# Antibody mutations at the surface of a maltose acetyltransferase domain-containing protein

Target, from Bacillaceae (possibly one domain of the protein): MKDKLKIHYKRGTEELKRDNIRAHRLNQEFNNTDVEEFERKEEIIRTLFGSVGDHPSLEHNFHCDLGYNIHVGDNFYAGYNCTILDMTEVIIGDNYLYENGDKLAEKLALLDD

Starting antibody Fv: VH: QVQLVQSGAEVKKPGASVKVSCKASGYGLNTPITNWVRQAPGQGLEWMGYIREQVGYTDYAQKVQGRVTMTADTSTSTAYMDLRSLRSDDTAVYYCARYKYLGNSWKLAVWGQGTTVTVSS VL: DIVMTQTPLSLSVTPGQPASISCKSSQSLLDSDGDNYLYWYLQKPGQPPQLLIYEASNRLSGVPDRFSGSGSGTDFTLKISRVEAEDVGIYYCMQLLRFPLTFGQGTKVEIK

Predicted complex (target, then binder):
Amino acid sequence: MKDKLKIHYKRGTEELKRDNIRAHRLNQEFNNTDVEEFERKEEIIRTLFGSVGDHPSLEHNFHCDLGYNIHVGDNFYAGYNCTILDMTEVIIGDNYLYENGDKLAEKLALLDD
Amino acid sequence: QVQLVQSGAEVKKPGASVKVSCKASGYGLNTPITNWVRQAPGQGLEWMGYIREQVGYTDYAQKVQGRVTMTADTSTSTAYMDLRSLRSDDTAVYYCARYKYLGNSWKLAVWGQGTTVTVSS
Amino acid sequence: DIVMTQTPLSLSVTPGQPASISCKSSQSLLDSDGDNYLYWYLQKPGQPPQLLIYEASNRLSGVPDRFSGSGSGTDFTLKISRVEAEDVGIYYCMQLLRFPLTFGQGTKVEIK
């Protein structure tokens, strides 16, 4: 996948470190929510990801590198212990269901052409 | 469908400031990077800068550096362009634009309707 | 800055006849990813710019096939095989390779 937005991402060491820390703090904040804090969890997902469709759902122990490189369509679901290595863009279509602890990057390689 | 809706027309005197808003609504694969582009009457398109809304990073065109501030309110999906110390040659239609993922790449394809700013004495 | 130069700046066309617009950049727009970061927009009267052609030669979905883009590096062309009344407006090339983003001066297409 070719990244046409690369000019917007200045890749100096300090900028990248700051972005990484932002994402890790949002990961921590998400992972410390109570299981019934559905609205707060969705709010964090929409703050963290670059774009999100309707009805996102993400289970605890979620981790990612930057967050803003993650773009998901409608009805995205990822189960516990999902890791998305988004140092480059990760684009996922609608109605995606991910139910185990395998890294999403490995599964996307199987779905991507 | 993502849409960009901008605030209404403004008439200002030289030396004043103007703040144009750009609200994104709707869903779809897009990214909260907002470019601002202006067009003086009878003239071409001039890029002014951008903001990466989630992290607050900005880069401004040299011509407006020092007079422009781009901000965003992510809770309302609204970007702002504040231009200060207005001059008559700032009279223009101001557009916001966002990228949309179409086909297999990101394209600068979503444009607001434009906001006319008139600076006159 | 990458300077984008369009020719002609104005074009008066009999309906049904072809039109051709040139865009030349001061630096190559061909990136190491193999794509040219060159985009064509149409701005109809009273409207914001609308994207027609992306990455030099690809029509955006919904754009009529009478529009075609070609070229690579520094020299690019937009062709309209048969100009229709709805094609009236100002055409801009734009580069997305380096900041500042820059546009050509525009080519006004009119029906005579």

The light chain faces target residues Lys2 to His8, a stretch rich in lysine. The heavy chain shares part of that stretch and also reaches a helix around Asp19, the segment from Arg46 to Asp54, and a surface formed by Leu5, His71 and Ile91. Numbering is sequential along each chain and follows no antibody scheme.

All structures and outcomes here are computed predictions, untested by experiment. Each trial is compared with the incumbent, the best design so far.

## Contacts with target Lys6 and Asp19

What does light-chain D31G do? Predicted binding is far weaker. Asp31 forms a salt bridge with target Lys6, which glycine cannot make. Glycine may also loosen the loop, but the variant has no reliable modelled structure, so the cause is uncertain.

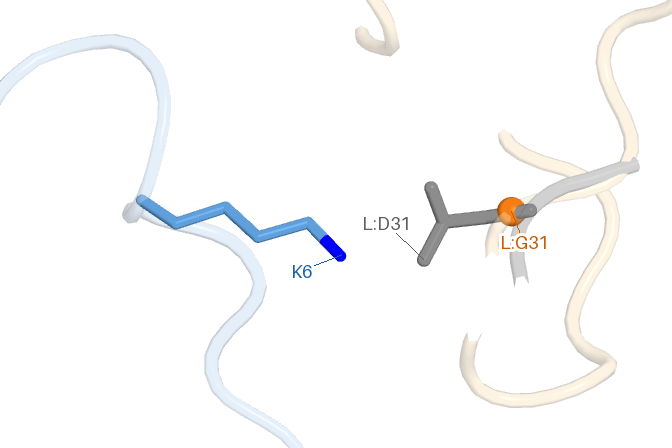
Light-chain D31G overlaid on the earlier pose near target Lys6, with the old side chain gray, the new residue orange and the target blue. The close-ups each come from a single predicted structure, whose polar contacts are dashed; the text goes by what most predictions agree on, which may be fewer bonds.

How does heavy-chain Y57F fare? It ranks far worse. Tyr57 lies against target Glu15 and Asp19, hydrogen bonding to the Glu15 backbone and to Asp19. The variant cannot be placed with confidence, but a ring stripped of its hydroxyl may be a poor neighbor for these acidic residues.

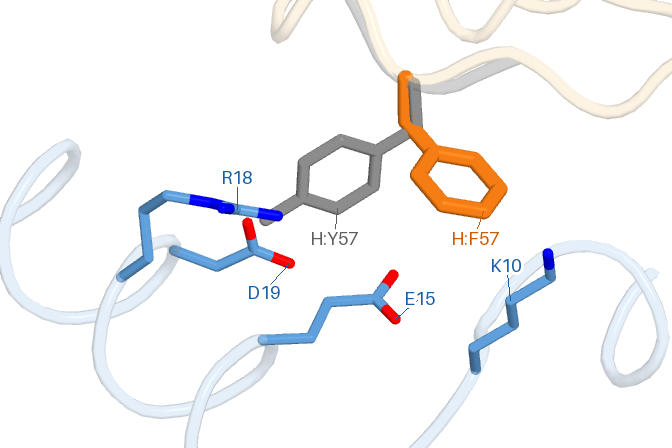
Heavy-chain Y57F overlaid on the earlier pose near target Glu15, Arg18 and Asp19.

## The first loop of each chain

What follows from heavy-chain N30T? The modelled interaction gets stronger, and this variant becomes the incumbent. Asn30 hydrogen bonds through its backbone to target Ser51, whereas Thr30 only grazes Gly50 and Ser51. Heavy-chain Tyr57 gains contact with target Lys10, while heavy-chain Arg52 loses contact with target His8 and a hydrogen bond to Tyr68. These shifts do not readily explain the gain.

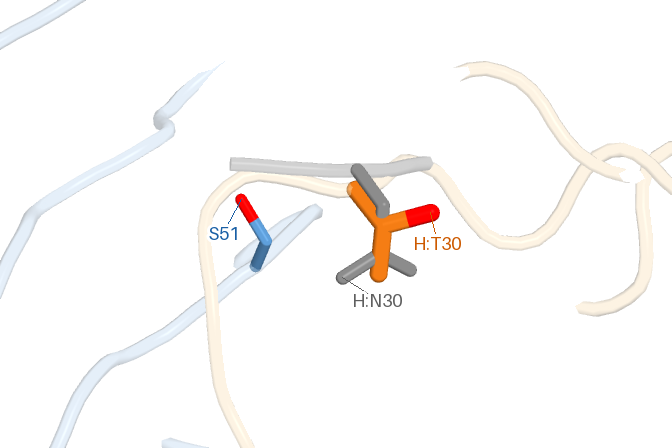
Heavy-chain N30T beside target Ser51.

What about light-chain D31T? The ranking is about the same, so Asp31 stays. Threonine gives up the salt bridge to target Lys6 and just brushes Asp3. The bridge therefore seems dispensable, and glycine's penalty may instead reflect flexibility or the absence of any side chain.

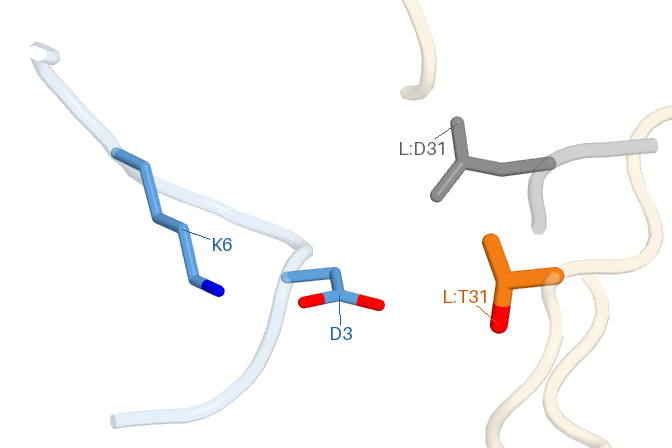
Light-chain D31T with target Asp3 and Lys6.

How does the interface respond to heavy-chain G28S? The calculation disfavors it. Gly28 lightly touches target Ser51 and Val52, and serine adds a faint contact with Gly53. Among other shifts, neighboring heavy-chain Leu29 loses target Val72, suggesting that even a small side chain displaces the loop.

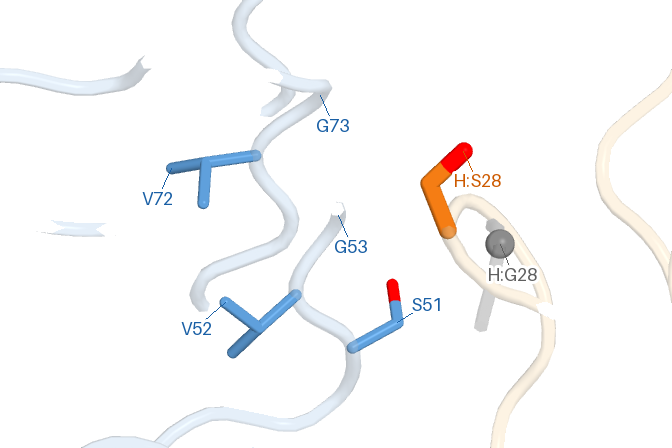
Heavy-chain G28S with target Ser51, Val52, Gly53 and Val72.

What is the effect of heavy-chain Y27N? Predicted binding hardly changes, and Tyr27 stays. The ring rests against target Arg46, Gly53 and Asp54, while asparagine keeps the Gly53 contact and hydrogen bonds to Asp54. That polar bond may offset the lost surface.

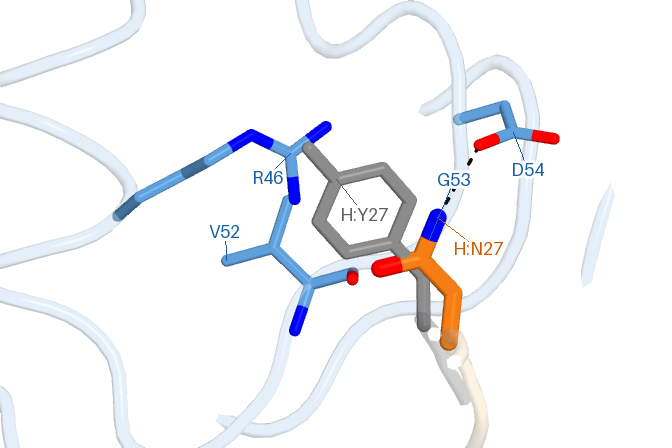
Heavy-chain Y27N with target Arg46, Gly53 and Asp54.

## Aromatic residues of the third loops

What happens with heavy-chain W106Y? The modelled interaction gets far weaker. Trp106 spans target Leu5, His71 and Ile91. The smaller, more polar tyrosine probably covers this surface poorly, although there is no trustworthy model of its contacts.

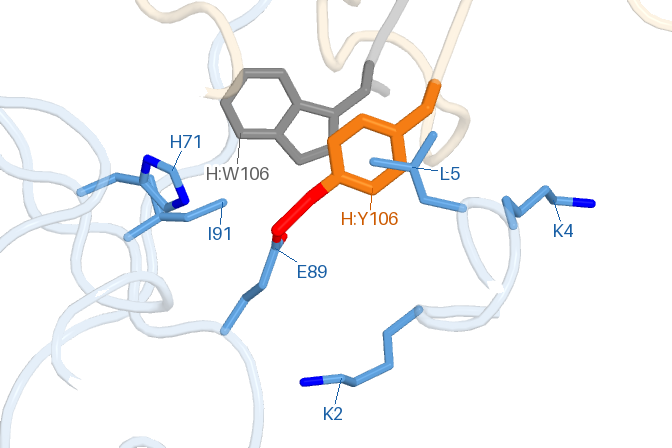
Heavy-chain W106Y with target Leu5, His71, Glu89 and Ile91.

How does light-chain F99L compare? It ranks better and joins heavy-chain N30T in the incumbent. Phenylalanine touches target Ile7 and His8, and leucine keeps only Ile7. Meanwhile, heavy-chain Arg52 gains contact with target His8, and heavy-chain Ile33 with target Tyr9. The smaller hydrophobic side chain may let the heavy chain settle closer.

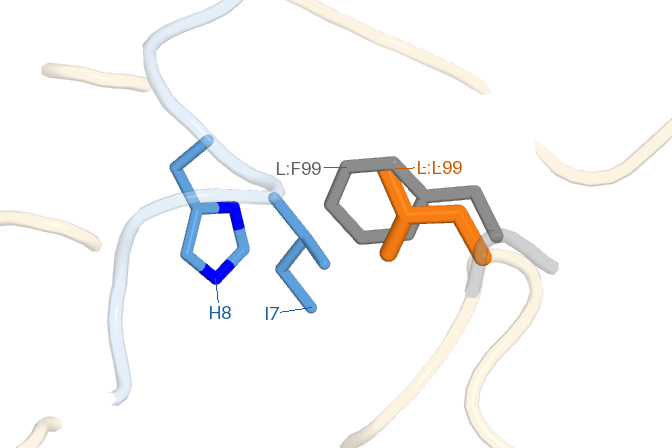
Light-chain F99L beside target Ile7 and His8.

What does heavy-chain Y101S do? It is strongly disfavored by the calculation. Tyr101 leans on target Ile91, a nonpolar side chain that the short, polar serine is unlikely to cover. This is an inference, since the variant's placement is unreliable.

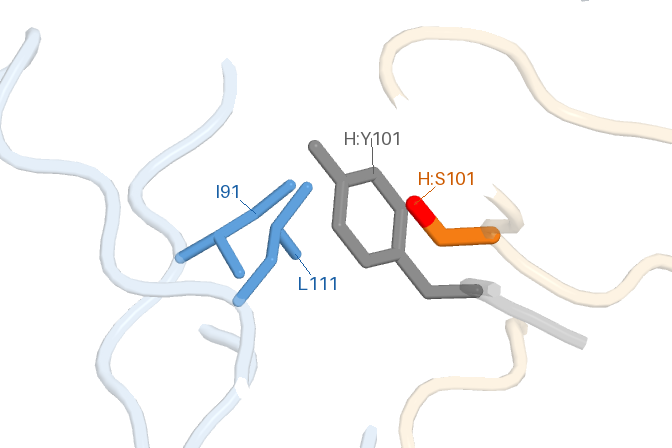
Heavy-chain Y101S with target Ile91 and Leu111.

Where does heavy-chain Y99H leave the design? Predicted binding is weaker. Tyrosine contacts target Leu5 and His8 and hydrogen bonds to His8, but histidine retains only Leu5. Heavy-chain Ile33, Tyr50 and Arg52 also lose contact with target His8, so the longer tyrosine may hold that residue within a cluster of binder side chains.

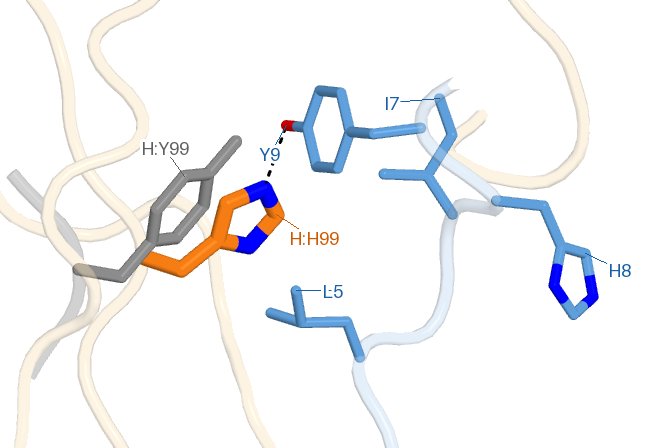
Heavy-chain Y99H with target Leu5, Ile7, His8 and Tyr9.

## Around target Arg46 and Lys4

What comes of heavy-chain P32K? It is computed to be favorable and is carried forward in the incumbent. Proline sits against target Gly50, whereas lysine hydrogen bonds to the backbone of Arg46 and Phe49. Carbonyl oxygens near the end of a helix are good partners for a positive amino group, which may explain the gain. Heavy-chain Gln54 also adds a hydrogen bond to the target Leu48 backbone and contact with Tyr68.

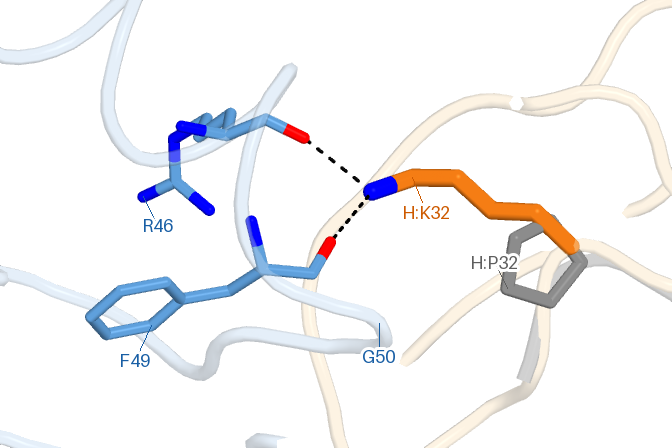
Heavy-chain P32K with target Arg46, Phe49 and Gly50.

How does light-chain D33W fare? It ranks far worse. Aspartate's salt bridge with target Lys4 gives way to tryptophan lying against Lys2, and heavy-chain Lys32 loses its bond to the target Phe49 backbone. Both lost charge and added bulk could contribute.

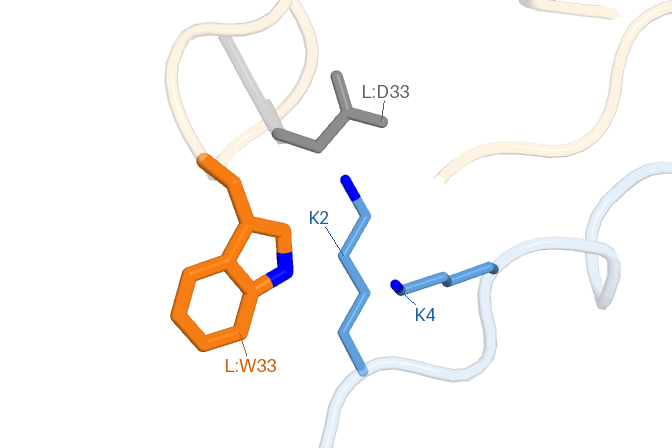
Light-chain D33W beside target Lys2 and Lys4.

## The first and second heavy-chain loops

What changes with heavy-chain Y50W? The modelled interaction is about as strong, so Tyr50 remains. Both rings contact target His8, but tryptophan lacks the hydrogen bond to its backbone. A new bond from the heavy-chain Thr58 backbone to target Lys10 may help compensate.

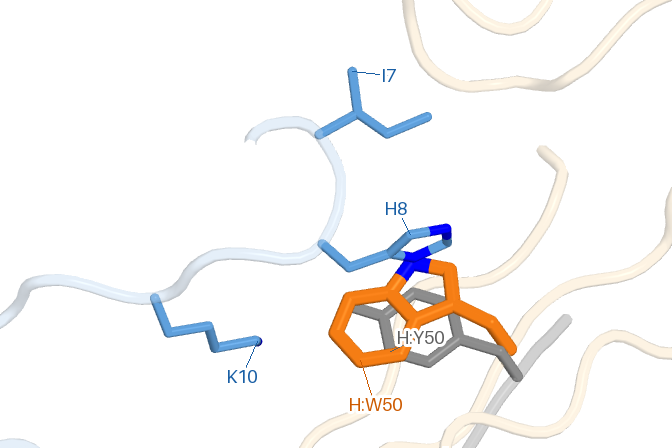
Heavy-chain Y50W with target Ile7, His8 and Lys10.

What about heavy-chain Y57A? It ranks about level with the incumbent, which keeps Tyr57. Alanine loses the contacts with target Glu15 and Asp19, including the hydrogen bond, while heavy-chain Val55 gains contact with Asp19. Removing the ring may cost less than leaving a wholly nonpolar one beside these acids, although Y57F is tested in a different background.

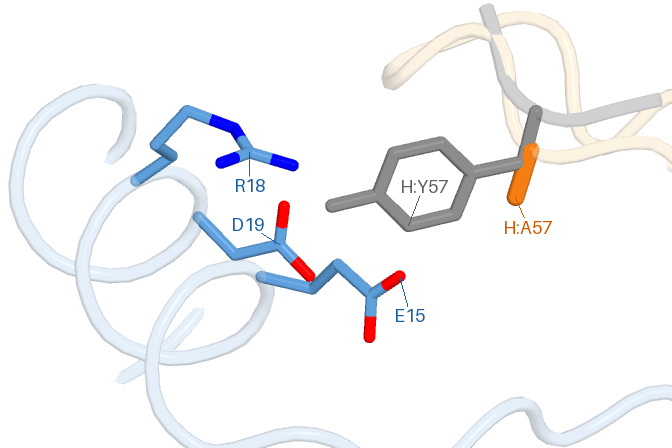
Heavy-chain Y57A with target Glu15, Arg18 and Asp19.

How does the loop respond to heavy-chain G28Q? Predicted binding is far weaker. In this incumbent, Gly28 makes a backbone-to-backbone hydrogen bond with target Val52, and glutamine touches Gly53 instead. Heavy-chain Tyr27 loses target Arg46 and Gly53, and heavy-chain Leu29 loses target His71. As with serine, a side chain seems to obstruct the loop's close approach.

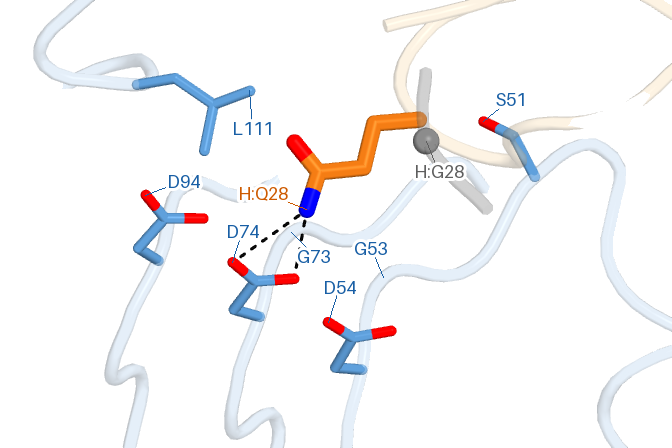
Heavy-chain G28Q with target Ser51, Gly53, Asp54 and Gly73.

What is the effect of heavy-chain T58S? The calculation shows little preference, and Thr58 is kept. Neither residue makes a consistent target contact, so the lost methyl group probably matters little.

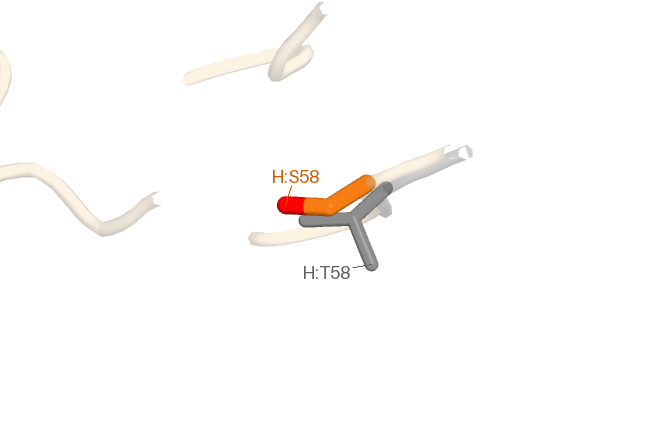
Heavy-chain T58S, with no target residue near enough to draw.

What happens with heavy-chain Y27H? Predicted binding is essentially unchanged, and the incumbent stands. Histidine preserves the contacts with target Arg46, Gly53 and Asp54 and adds a hydrogen bond to Arg46, while heavy-chain Gln54 loses target Tyr68. An extra hydrogen bond need not bring a net gain.

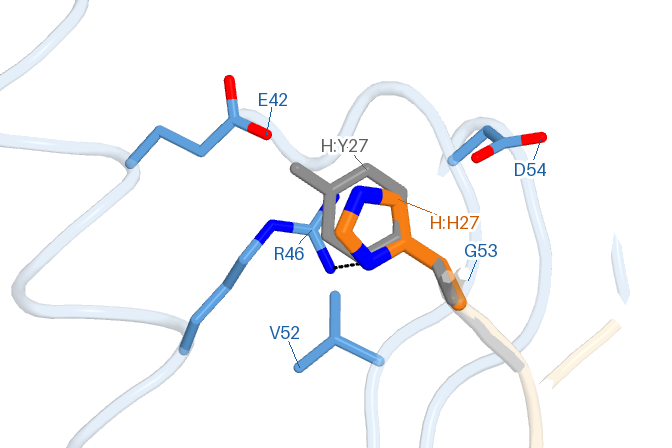
Heavy-chain Y27H with target Arg46, Gly53 and Asp54.

## The whole interface

The best design combines heavy-chain N30T/P32K with light-chain F99L. It ranks far better than the start, and its interface is predicted with confidence.

Its sequence: VH: QVQLVQSGAEVKKPGASVKVSCKASGYGLTTKITNWVRQAPGQGLEWMGYIREQVGYTDYAQKVQGRVTMTADTSTSTAYMDLRSLRSDDTAVYYCARYKYLGNSWKLAVWGQGTTVTVSS VL: DIVMTQTPLSLSVTPGQPASISCKSSQSLLDSDGDNYLYWYLQKPGQPPQLLIYEASNRLSGVPDRFSGSGSGTDFTLKISRVEAEDVGIYYCMQLLRLPLTFGQGTKVEIK

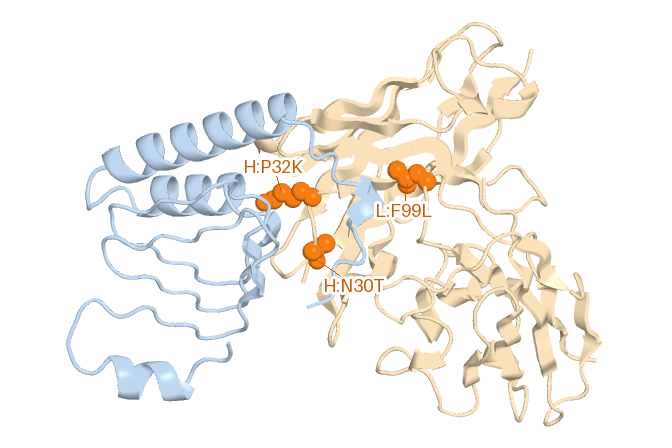
The final complex, with the target pale blue, the binder pale orange, and heavy-chain N30T/P32K and light-chain F99L as orange spheres.

The predictions favor large aromatic side chains in the third heavy-chain loop: Trp106 over target Leu5, His71 and Ile91, Tyr101 against target Ile91, and Tyr99 hydrogen bonded to target His8. In the first heavy-chain loop, they favor glycine at 28 for close backbone approach, threonine at 30, and lysine at 32 to reach target carbonyls. On the light chain, they prefer leucine to phenylalanine at 99, beside target Ile7, and aspartate to tryptophan at 33, facing target Lys4.

Heavy-chain positions 27, 50 and 58 tolerate the replacements tried, as do heavy-chain 57 with alanine and light-chain 31 with threonine. The calculations argue against shrinking the aromatics of the third heavy-chain loop, adding a side chain at heavy-chain 28, and placing phenylalanine at heavy-chain 57 or glycine at light-chain 31.